Engineer: How does an antibody grip a surface where greasy side chains lie among charged and polar ones? Covering the first kind risks stripping water from the second.

Analyst: That is the problem at this site on a bacterial cytidyltransferase-like domain-containing protein. All structures and binding changes here are computed, not measured.

Engineer: The target sequence is: MGALLLRGYSRLHRGAVVKVGLTSGVFDLIHYGHLVYLERCKAQCGKLIVGVDSDRMVKEAKGPLRPLIPELERLQMVQSLAHVDAAFMINCLEDLDYMVRAFQVNLVFKHEGFLDIDNVIGVRGTQAELCIIPDVPGLRSTSSIIEDILEKHRG

The starting Fv is: VH: QVQLVQSGAEVKKPGASVKVSCRASGYTFTDFFLHWVRQAPGQGLEWMGWSNPSNGVTNYTQKFQGRVTLTTDTSINTAYMELSRLRPDDTAVYYCARKLFSRDEGSGFEPWGQGTLVTVSS VL: QSVLTQPPSASGSPGQSVTISCTGTSNAVVKLDFVSWYQHHPGKAPKLMIYEVSKRPSGVPDRFSGSKSGNTASLTVSGLQAEDEADYYCNSIGISQQEVFGGGTKLTVL

In silico complex, binder last:
């Protein structure tokens, strides 16, 4: 009796559900590295949801000179990318927890350089699993682009 | 039997507060967010906010920020919505609803409470 | 509502089909991939009819169907019956995870 019920439950779950992935970030001055990252996330799921950090959250994390592009423009840019199924503003860390639960997220993606793997919002205590996406060596970052601009356009 | 049972109708004067209860049964209370939605006479459904029973975190629409307080008591599987500084245009039927999110059951508000009429008049 | 716009009314005769639209406005970003539809008879709690655009909960007749195209979701009621006379609301999630309801459509069965 119990074994049959467990087998039936298992079979109903296997292959029946499109996996939902979630990642978040600033996405300021969108560059090829952002596109490769999102493509790699999308390759692991059927639906990719992306959180975009608010201006306030970016200023708290990176200081008053960031972001260069306002939050609603960054959101619309991300929403327009081919591998993004839906994009949402992240106004506080609790928004990520809500998104994991409300969208039944299976995979939370972080890039290879992320170090705080034990404290990923939306993973501990949920059905979601952490998935680390490898970096592609040699691609530019938003910071390196800014440095290049300053070097090349020094008055 | 998954259900949400709300407290009875209330009549209040302007400036008072009201606290509506919503008792859950038939499911694990802390697994799902509880939402509150109201409908004023002749109007549509208006979302007020949600609470997460597992950790007490809440989210309110801007319209109700500062007047609404959503709480839960997990020992009795009950959610509460308190609305302060009542005005006559707060007259409405107030619903609690569970946000269903499950790989097998889908997404959406299910179930809803039966509704609680709050009348605010002089 | 300015965020999700529904026609205020719709009507049809028994046996016909009626389609109710739900359109997101240009001043807000609402994720229609997660749209749900609710039927609301006066004096009762709302009832979930469609979720995730086109999926039907158990117990909802297959004459209720959902779709979307661009920034407009649609609920279609075919084989219209007297009991279908009700208010219908679309709902989805806004860009800051708020829940948004359309203004509602009163469906009249002639």
């Amino acid at each position: 009796m119990g074994a049959l019920l467990l087998r039936g439950y298992s079979r109903l779950h296997r292959g029946a559900v499109v996996k939902v992935g979630l990642t978040s970030g600033v996405f300021d001055l969108i560059h090829y590295g952002h596109l490769v990252y999102l493509e790699r996330c999308k390759a692991q799921c059927g639906k990719l949801i992306v959180g975009v950090d608010s201006d306030r959250m970016v200023k708290e994390a990176k200081g008053p000179l960031r972001p260069l592009i306002p939050e609603l423009e960054r959101l619309q840019m991300v929403q327009s990318l081919a591998h993004v199924d839906a994009a949402f503003m992240i106004n506080c860390l609790e928004d990520l927890d809500y998104m994991v639960r409300a969208f039944q997220v299976n995979l939370v993606f972080k890039h290879e350089g992320f170090l705080d793997i034990d404290n990923v919002i939306g993973v501990r205590g949920t059905q979601a699993e952490l998935c680390i996406i490898p970096d592609v060596p040699g691609l530019r970052s938003t910071s390196s682009i800014i440095e290049d601009i300053l070097e090349k356009h020094r008055g | 039997q998954v259900q949400l049972v709300q407290s009875g109708a209330e009549v209040k004067k302007p400036g008072a507060s009201v606290k509506v209860s919503c008792r859950a049964s038939g499911y694990t209370f802390t697994d799902f967010f509880l939402h509150w939605v109201r409908q004023a006479p002749g109007q549509g459904l208006e979302w007020m906010g949600w609470s997460n029973p597992s950790n007490g975190v809440t989210n309110y629409t801007q319209k109700f920020q500062g007047r609404v307080t959503l709480t839960t008591d997990t020992s009795i599987n009950t959610a509460y919505m308190e609305l302060s500084r009542l005005r006559p245009d707060d007259t409405a039927v107030y619903y609690c609803a569970r946000k269903l999110f499950s790989r097998d059951e889908g997404s959406g508000f299910e179930p809803w409470g039966q509704g609680t009429l709050v009348t605010v008049s002089s | 509502q300015s965020v999700l716009t529904q026609p205020p009314s719709a009507s049809g005769s028994p046996g016909q089909s009626v389609t109710i639209s739900c359109t997101g406005t240009s001043n807000a970003v609402v994720k229609l991939d997660f749209v749900s539809w609710y039927q609301h008879h006066p004096g009762k709690a709302p009832k979930l009819m469609i979720y995730e655009v086109s999926k039907r909960p158990s117990g909802v007749p297959d004459r209720f169907s959902g779709s979307k195209s661009g920034n407009t979701a649609s609920l279609t009621v075919s084989g219209l019956q007297a009991e279908d006379e009700a208010d219908y609301y679309c709902n989805s999630i806004g860009i800051s995870q708020q829940e948004v309801f359309g203004g509602g459509t009163k469906l009249t069965v002639l």

Analyst: Numbering runs sequentially along each chain. Antibody residues carry VH or VL, and all others are the target's. Each variant is compared with the baseline, the best design so far.

Engineer: Might VH Phe33 to Leu be expected to bind more poorly?

Analyst: Yes, much poorer binding is expected. In CDR-H1, the phenylalanine lies against Tyr98 and Arg101 on a target helix. With leucine, no reliable pose emerges. I infer that those side chains favor a broad, flat ring over a smaller branched group.

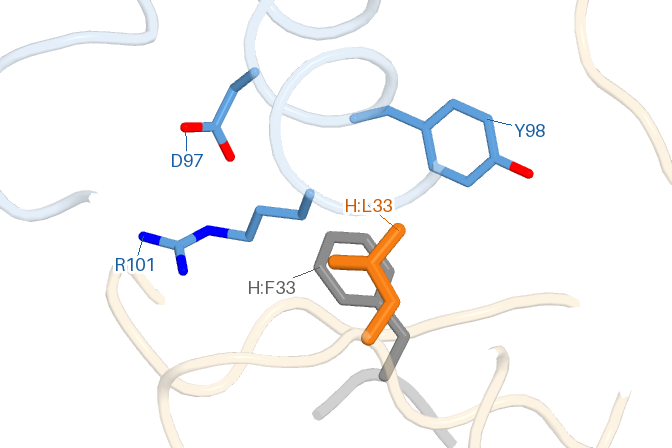
VH Phe33 to Leu near Asp97, Tyr98 and Arg101, with the old side chain gray, the new one orange and target residues blue. These views use one predicted model apiece and draw its polar contacts as dashes; some don't hold up in repeat predictions, and the text doesn't count them.

Engineer: Would you expect VH Ser54 to Tyr with VH Arg103 to Lys to loosen the hold?

Analyst: Yes, the predicted hold loosens. The CDR-H2 serine only grazes Arg101, while the CDR-H3 arginine touches Val17 and makes a backbone hydrogen bond with Gln104. The variant's placement is uncertain, so I cannot separate added bulk from the lost guanidinium.

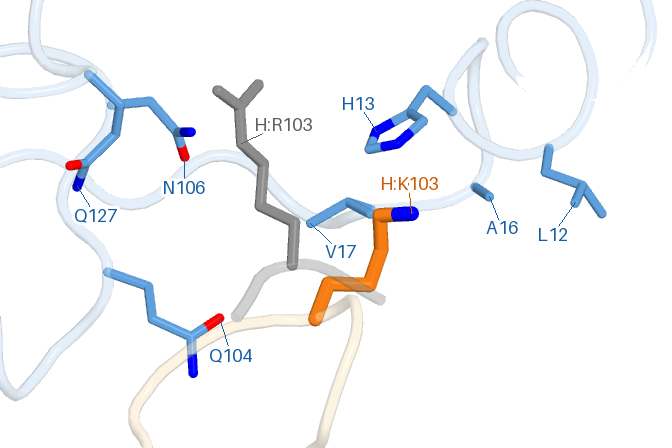
VH Arg103 to Lys, laid onto the earlier pose, near Val17, Gln104 and Asn106.

Engineer: How does VH Phe101 to Ile with VH Ser102 to Gly alter recognition?

Analyst: Predicted recognition is about the same, so the baseline stays. In CDR-H3, isoleucine keeps the ring's contact with Arg101 and adds Gln104, while glycine loses serine's backbone hydrogen bond to Gln104. Gains and losses may cancel.

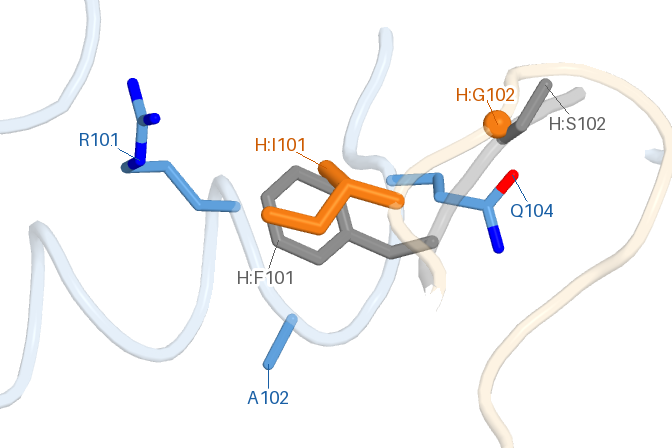
VH Phe101 to Ile and VH Ser102 to Gly near Arg101, Ala102 and Gln104.

Engineer: Would VH Phe101 to Leu with VL Gly94 to Ile be preferred over the baseline?

Analyst: No, the baseline is predicted to bind far better, and the variant has no dependable pose. The phenylalanine meets Arg101, and the CDR-L3 glycine brushes Phe88. Since an aliphatic residue was tolerated at VH 101, I suspect crowding or backbone strain at VL 94, though that is not isolated.

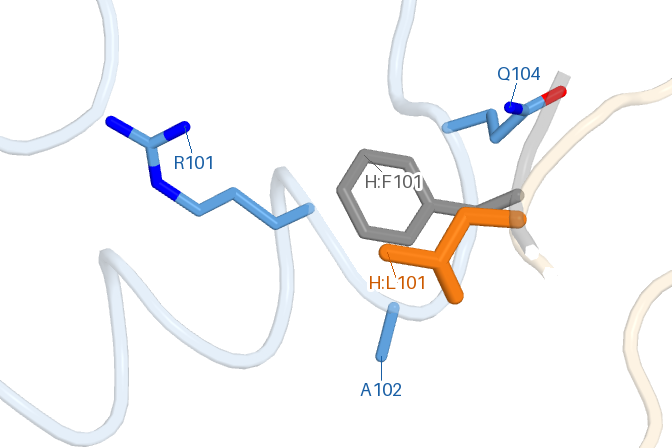
VH Phe101 to Leu near Arg101, Ala102 and Gln104.

Engineer: If we drop VL Gln97 to Ala from the panel, do we miss a better binder?

Analyst: Yes, it is predicted to bind far better and becomes the baseline. The CDR-L3 glutamine hydrogen-bonds to the Met89 backbone and presses against Asp95, Tyr98 and Met99. Alanine keeps Asp95 and Met99, and the pose shifts. VL Ile93 leaves Phe88, but Tyr98 gains a hydrogen bond from VH His35 and packing from VH Phe101. The shorter side chain probably lets the antibody settle around that tyrosine.

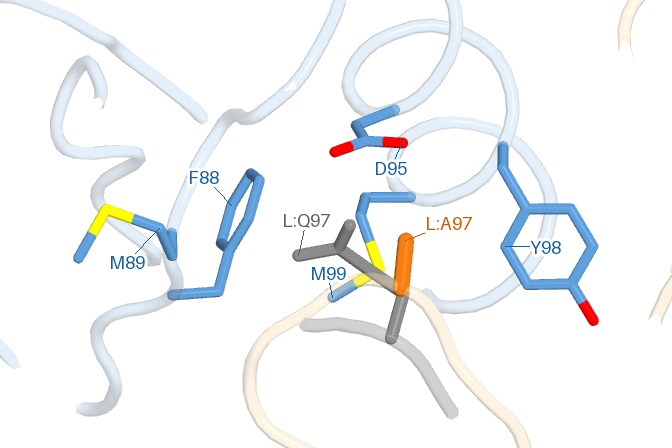
VL Gln97 to Ala near Met89, Asp95, Tyr98 and Met99.

Engineer: Should VL Ile93 to Pro with VL Glu99 to His bind more poorly?

Analyst: Yes, poorer binding is expected. Both sit in CDR-L3. Proline keeps isoleucine's contact with Phe103 but loses Met99, while histidine preserves glutamate's hydrogen bond to Tyr98. Reduced nonpolar packing or the lost charge could be responsible.

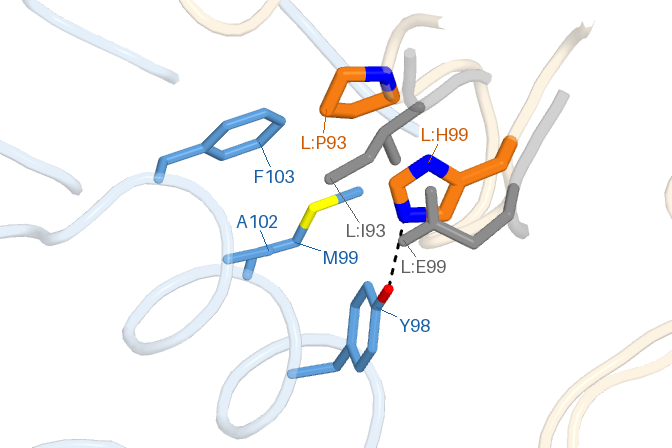
VL Ile93 to Pro and VL Glu99 to His near Tyr98, Met99 and Phe103.

Engineer: Would VH Phe33 to Leu, now with VL Glu99 to Ile, loosen the hold?

Analyst: Yes, the modelled hold loosens greatly. The pose shifts, and leucine meets Ala102 instead of Tyr98 and Arg101. Isoleucine cannot hydrogen-bond to Tyr98, and VH His35 loses that residue too. The leucine already fared badly alone, so the isoleucine's share is unclear.

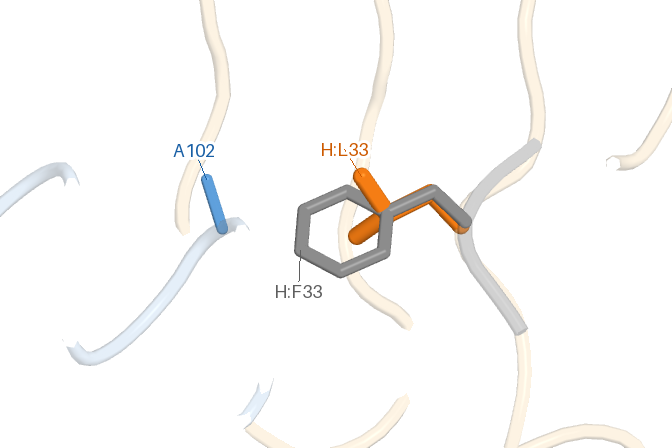
VH Phe33 to Leu near Ala102, with the old binder laid onto the new pose.

Engineer: What does VH Lys99 to Glu with VL Glu52 to Lys do to recognition?

Analyst: Predicted recognition worsens sharply. In CDR-H3, a lysine that skims Tyr98 becomes a glutamate forming a salt bridge with Arg101. In CDR-L2, either residue hydrogen-bonds to Gln104. These contacts do not explain the decline, and a new salt bridge evidently guarantees nothing.

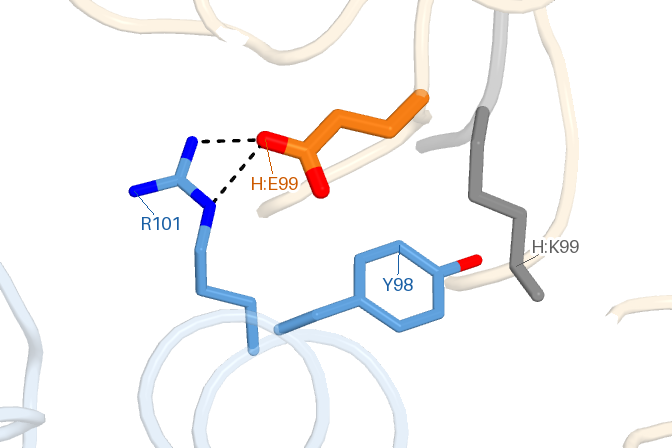
VH Lys99 to Glu near Tyr98 and Arg101.

Engineer: Would VH Ser107 to Asn with VL Asp33 to Phe be preferred for engaging the target?

Analyst: Yes, it is predicted to bind better, and both mutations join the baseline. The CDR-H3 serine has no stable contact, whereas asparagine hydrogen-bonds to the Ala102 backbone. The CDR-L1 aspartate hardly reaches Lys47, whereas phenylalanine covers Val20, Lys47, Ile49, Ala86 and Phe103. That largely nonpolar patch plausibly suits a ring better than a carboxylate. VH Lys99 also gains a hydrogen bond to Tyr98. Neither mutation can take sole credit.

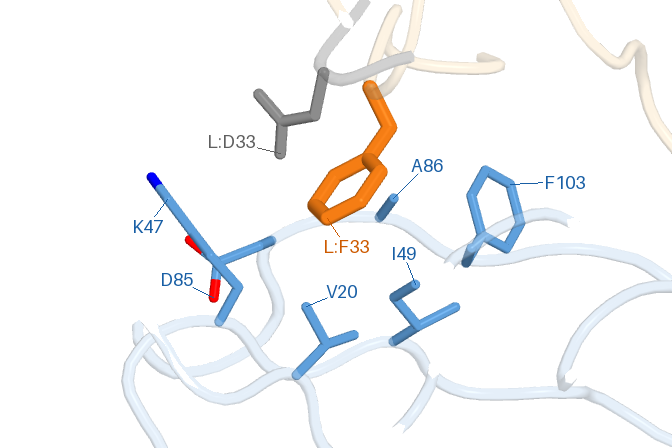
VL Asp33 to Phe near Val20, Lys47, Ile49, Ala86 and Phe103.

Engineer: Would dropping VH Glu105 to Ser with VL Glu99 to Gln mean missing a better binder?

Analyst: No, predicted binding declines steeply. Neither residue at VH 105, in CDR-H3, has a stable target contact, and glutamine keeps the hydrogen bond to Tyr98. Yet Tyr98 loses its hydrogen bonds with VH His35 and VH Lys99, and its packing with VH Phe101. Removing the negative charges may unsettle the surrounding loops.

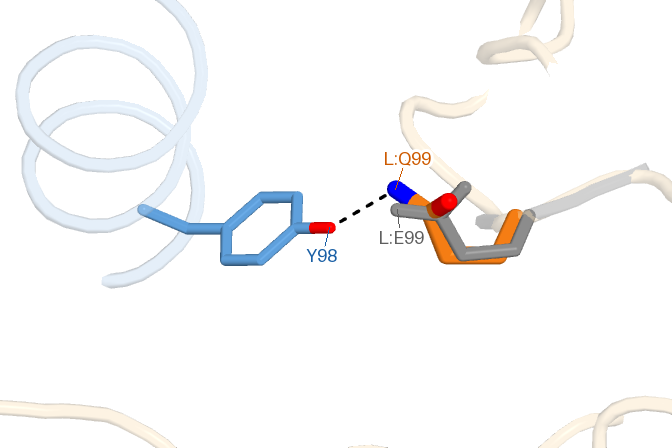
VL Glu99 to Gln beside Tyr98.

Engineer: Might VH Arg103 to Asp with VH Glu105 to Ser bind more poorly?

Analyst: Yes, far poorer binding is expected. Arginine lies along Gln104 and hydrogen-bonds to its backbone, while the short aspartate only grazes Gln104 and Gln127. VH 105 still has no steady contact. Hydrogen bonds to Tyr98, Gln79 and Met89 also disappear, suggesting a disturbance beyond CDR-H3.

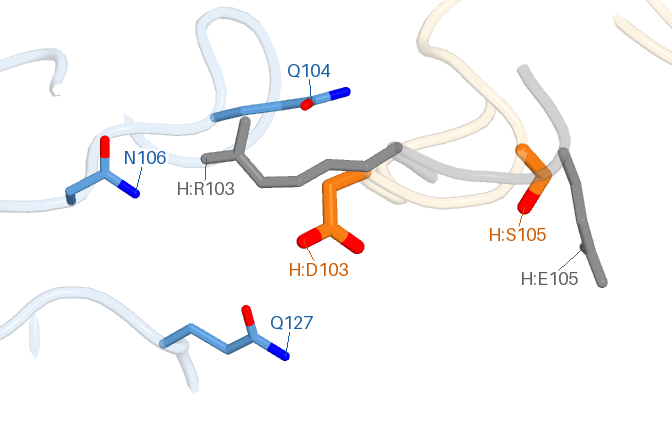
VH Arg103 to Asp and VH Glu105 to Ser near Gln104, Asn106 and Gln127.

Engineer: Do you expect VH Ser102 to Thr with VL Ile93 to Pro to loosen the hold?

Analyst: Yes, the predicted hold is much looser. Threonine, like serine here, just brushes Gln104. Proline gives up isoleucine's packing on Tyr98, Met99 and Phe103, and Tyr98 loses hydrogen bonds with VH His35 and VH Lys99. Both variants with this proline lose packing and fare worse, which implicates it without isolating it.

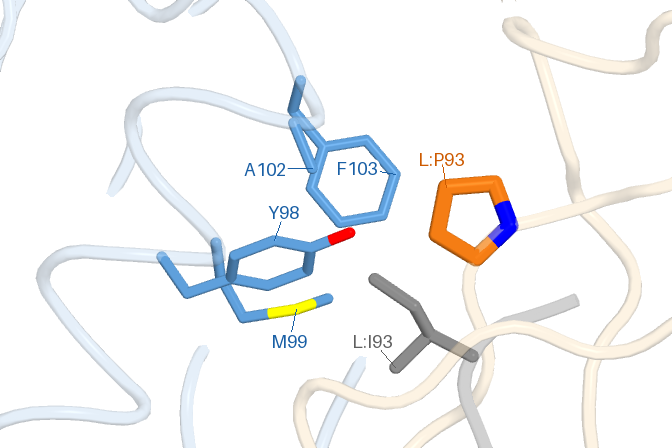
VL Ile93 to Pro near Tyr98, Met99, Ala102 and Phe103.

Engineer: How does VH Val57 to Leu with VL Phe34 to Tyr affect recognition?

Analyst: Predicted recognition is essentially unchanged, and the baseline stands. The CDR-H2 residue still touches Glu94, and the CDR-L1 ring still meets Phe103. The extra carbon and hydroxyl seem to be accommodated without finding new partners.

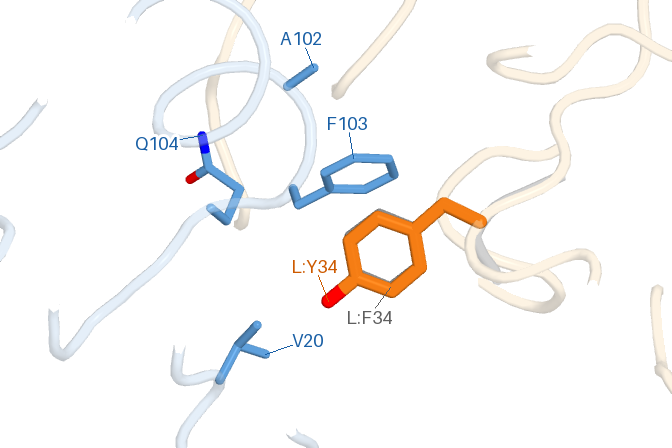
VL Phe34 to Tyr near Val20, Ala102, Phe103 and Gln104.

Engineer: Would VH Asn107 to Tyr with VL Phe33 to Ile be preferred over the baseline?

Analyst: No, the baseline is predicted to bind better. Tyrosine trades the hydrogen bond to the Ala102 backbone for packing on Ala102 and Gln104. Isoleucine retains Ala86 and Phe103 but misses Val20, Lys47 and Ile49. Nonpolar character alone may not replace a ring's reach, although either change could matter.

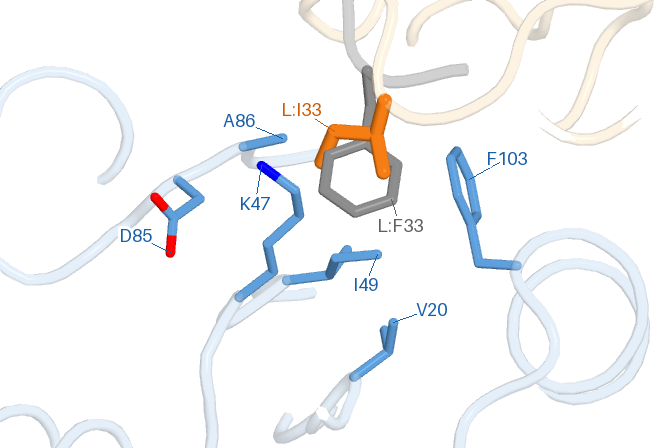
VL Phe33 to Ile near Val20, Lys47, Ile49, Ala86 and Phe103.

Engineer: If we drop VH Glu105 to Ser on its own, do we miss a better binder?

Analyst: No, predicted binding declines. Neither side chain holds the target, yet VH Lys99 loses its hydrogen bond to Tyr98, and VH Arg103 lets go of Gln104. I infer that the glutamate helps organise CDR-H3. The earlier pairs containing this mutation fell further, so their other mutations probably added harm.

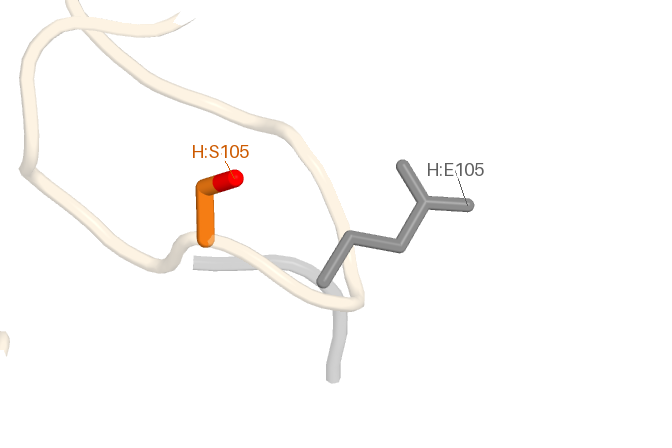
VH Glu105 to Ser, with the old binder laid onto the new pose and no target residue close enough to draw.

Engineer: Might VH His35 to Tyr with VL Val29 to Leu bind more poorly?

Analyst: Yes, much poorer binding is expected. In CDR-H1, tyrosine packs against and hydrogen-bonds to Tyr98, as histidine does. In CDR-L1, leucine adds Leu72 to valine's contact with Gln76. However, VH Lys99 loses Tyr98 and VH Arg103 loses Gln104. The added bulk may displace CDR-H3, though the local contacts do not settle it.

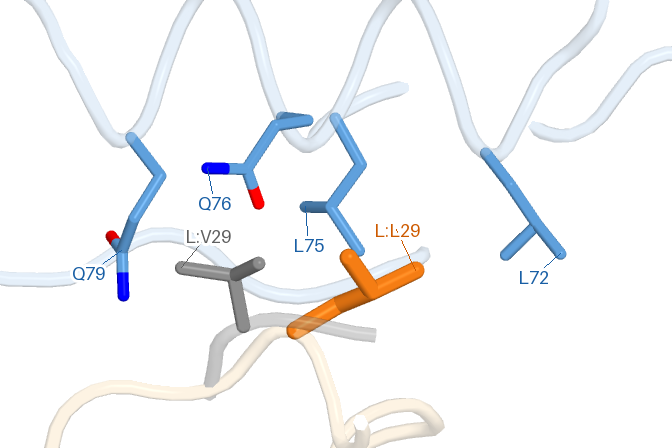
VL Val29 to Leu near Leu72, Leu75, Gln76 and Gln79.

Engineer: Which design comes out best overall?

Analyst: The one carrying VL Gln97 to Ala, VH Ser107 to Asn and VL Asp33 to Phe. It is predicted to bind far better than the start, with a confidently modelled interface.

Its sequence is: VH: QVQLVQSGAEVKKPGASVKVSCRASGYTFTDFFLHWVRQAPGQGLEWMGWSNPSNGVTNYTQKFQGRVTLTTDTSINTAYMELSRLRPDDTAVYYCARKLFSRDEGNGFEPWGQGTLVTVSS VL: QSVLTQPPSASGSPGQSVTISCTGTSNAVVKLFFVSWYQHHPGKAPKLMIYEVSKRPSGVPDRFSGSKSGNTASLTVSGLQAEDEADYYCNSIGISAQEVFGGGTKLTVL

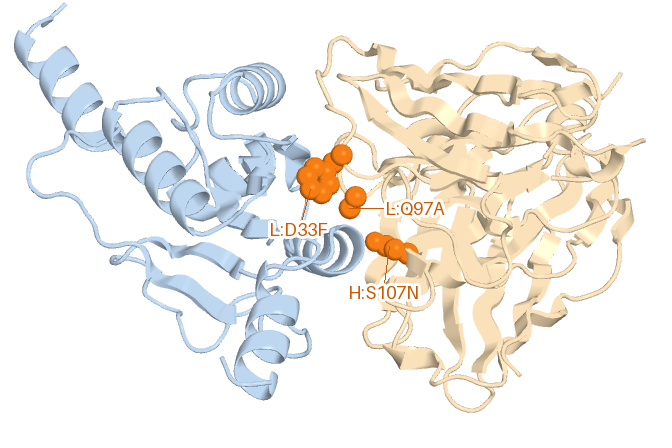
The final complex, with the target pale blue, the binder pale orange and side chains that differ from the start as orange spheres.

Engineer: So what does this target want from a binder?

Analyst: The predictions favor enclosing Tyr98 with rings, including VH Phe33, VH Trp50 and VH Phe101, and hydrogen-bonding to it through VH His35, VH Lys99 and VL Glu99. They clearly favor a small residue at VL 97. On evidence from paired mutations, they also favor an aromatic at VL 33 over the patch around Ile49 and Phe103, isoleucine at VL 93, and VH Asn107 and VH Arg103 reaching the backbone of Ala102 and Gln104.

They argue against leucine at VH 33 and against serine in place of VH Glu105, despite its lack of direct contact. More tentatively, they disfavor proline at VL 93, bulk at VL 94 or VH 35, and charge reversals near the interface. A new contact seems worthwhile only when the network around Tyr98 survives it.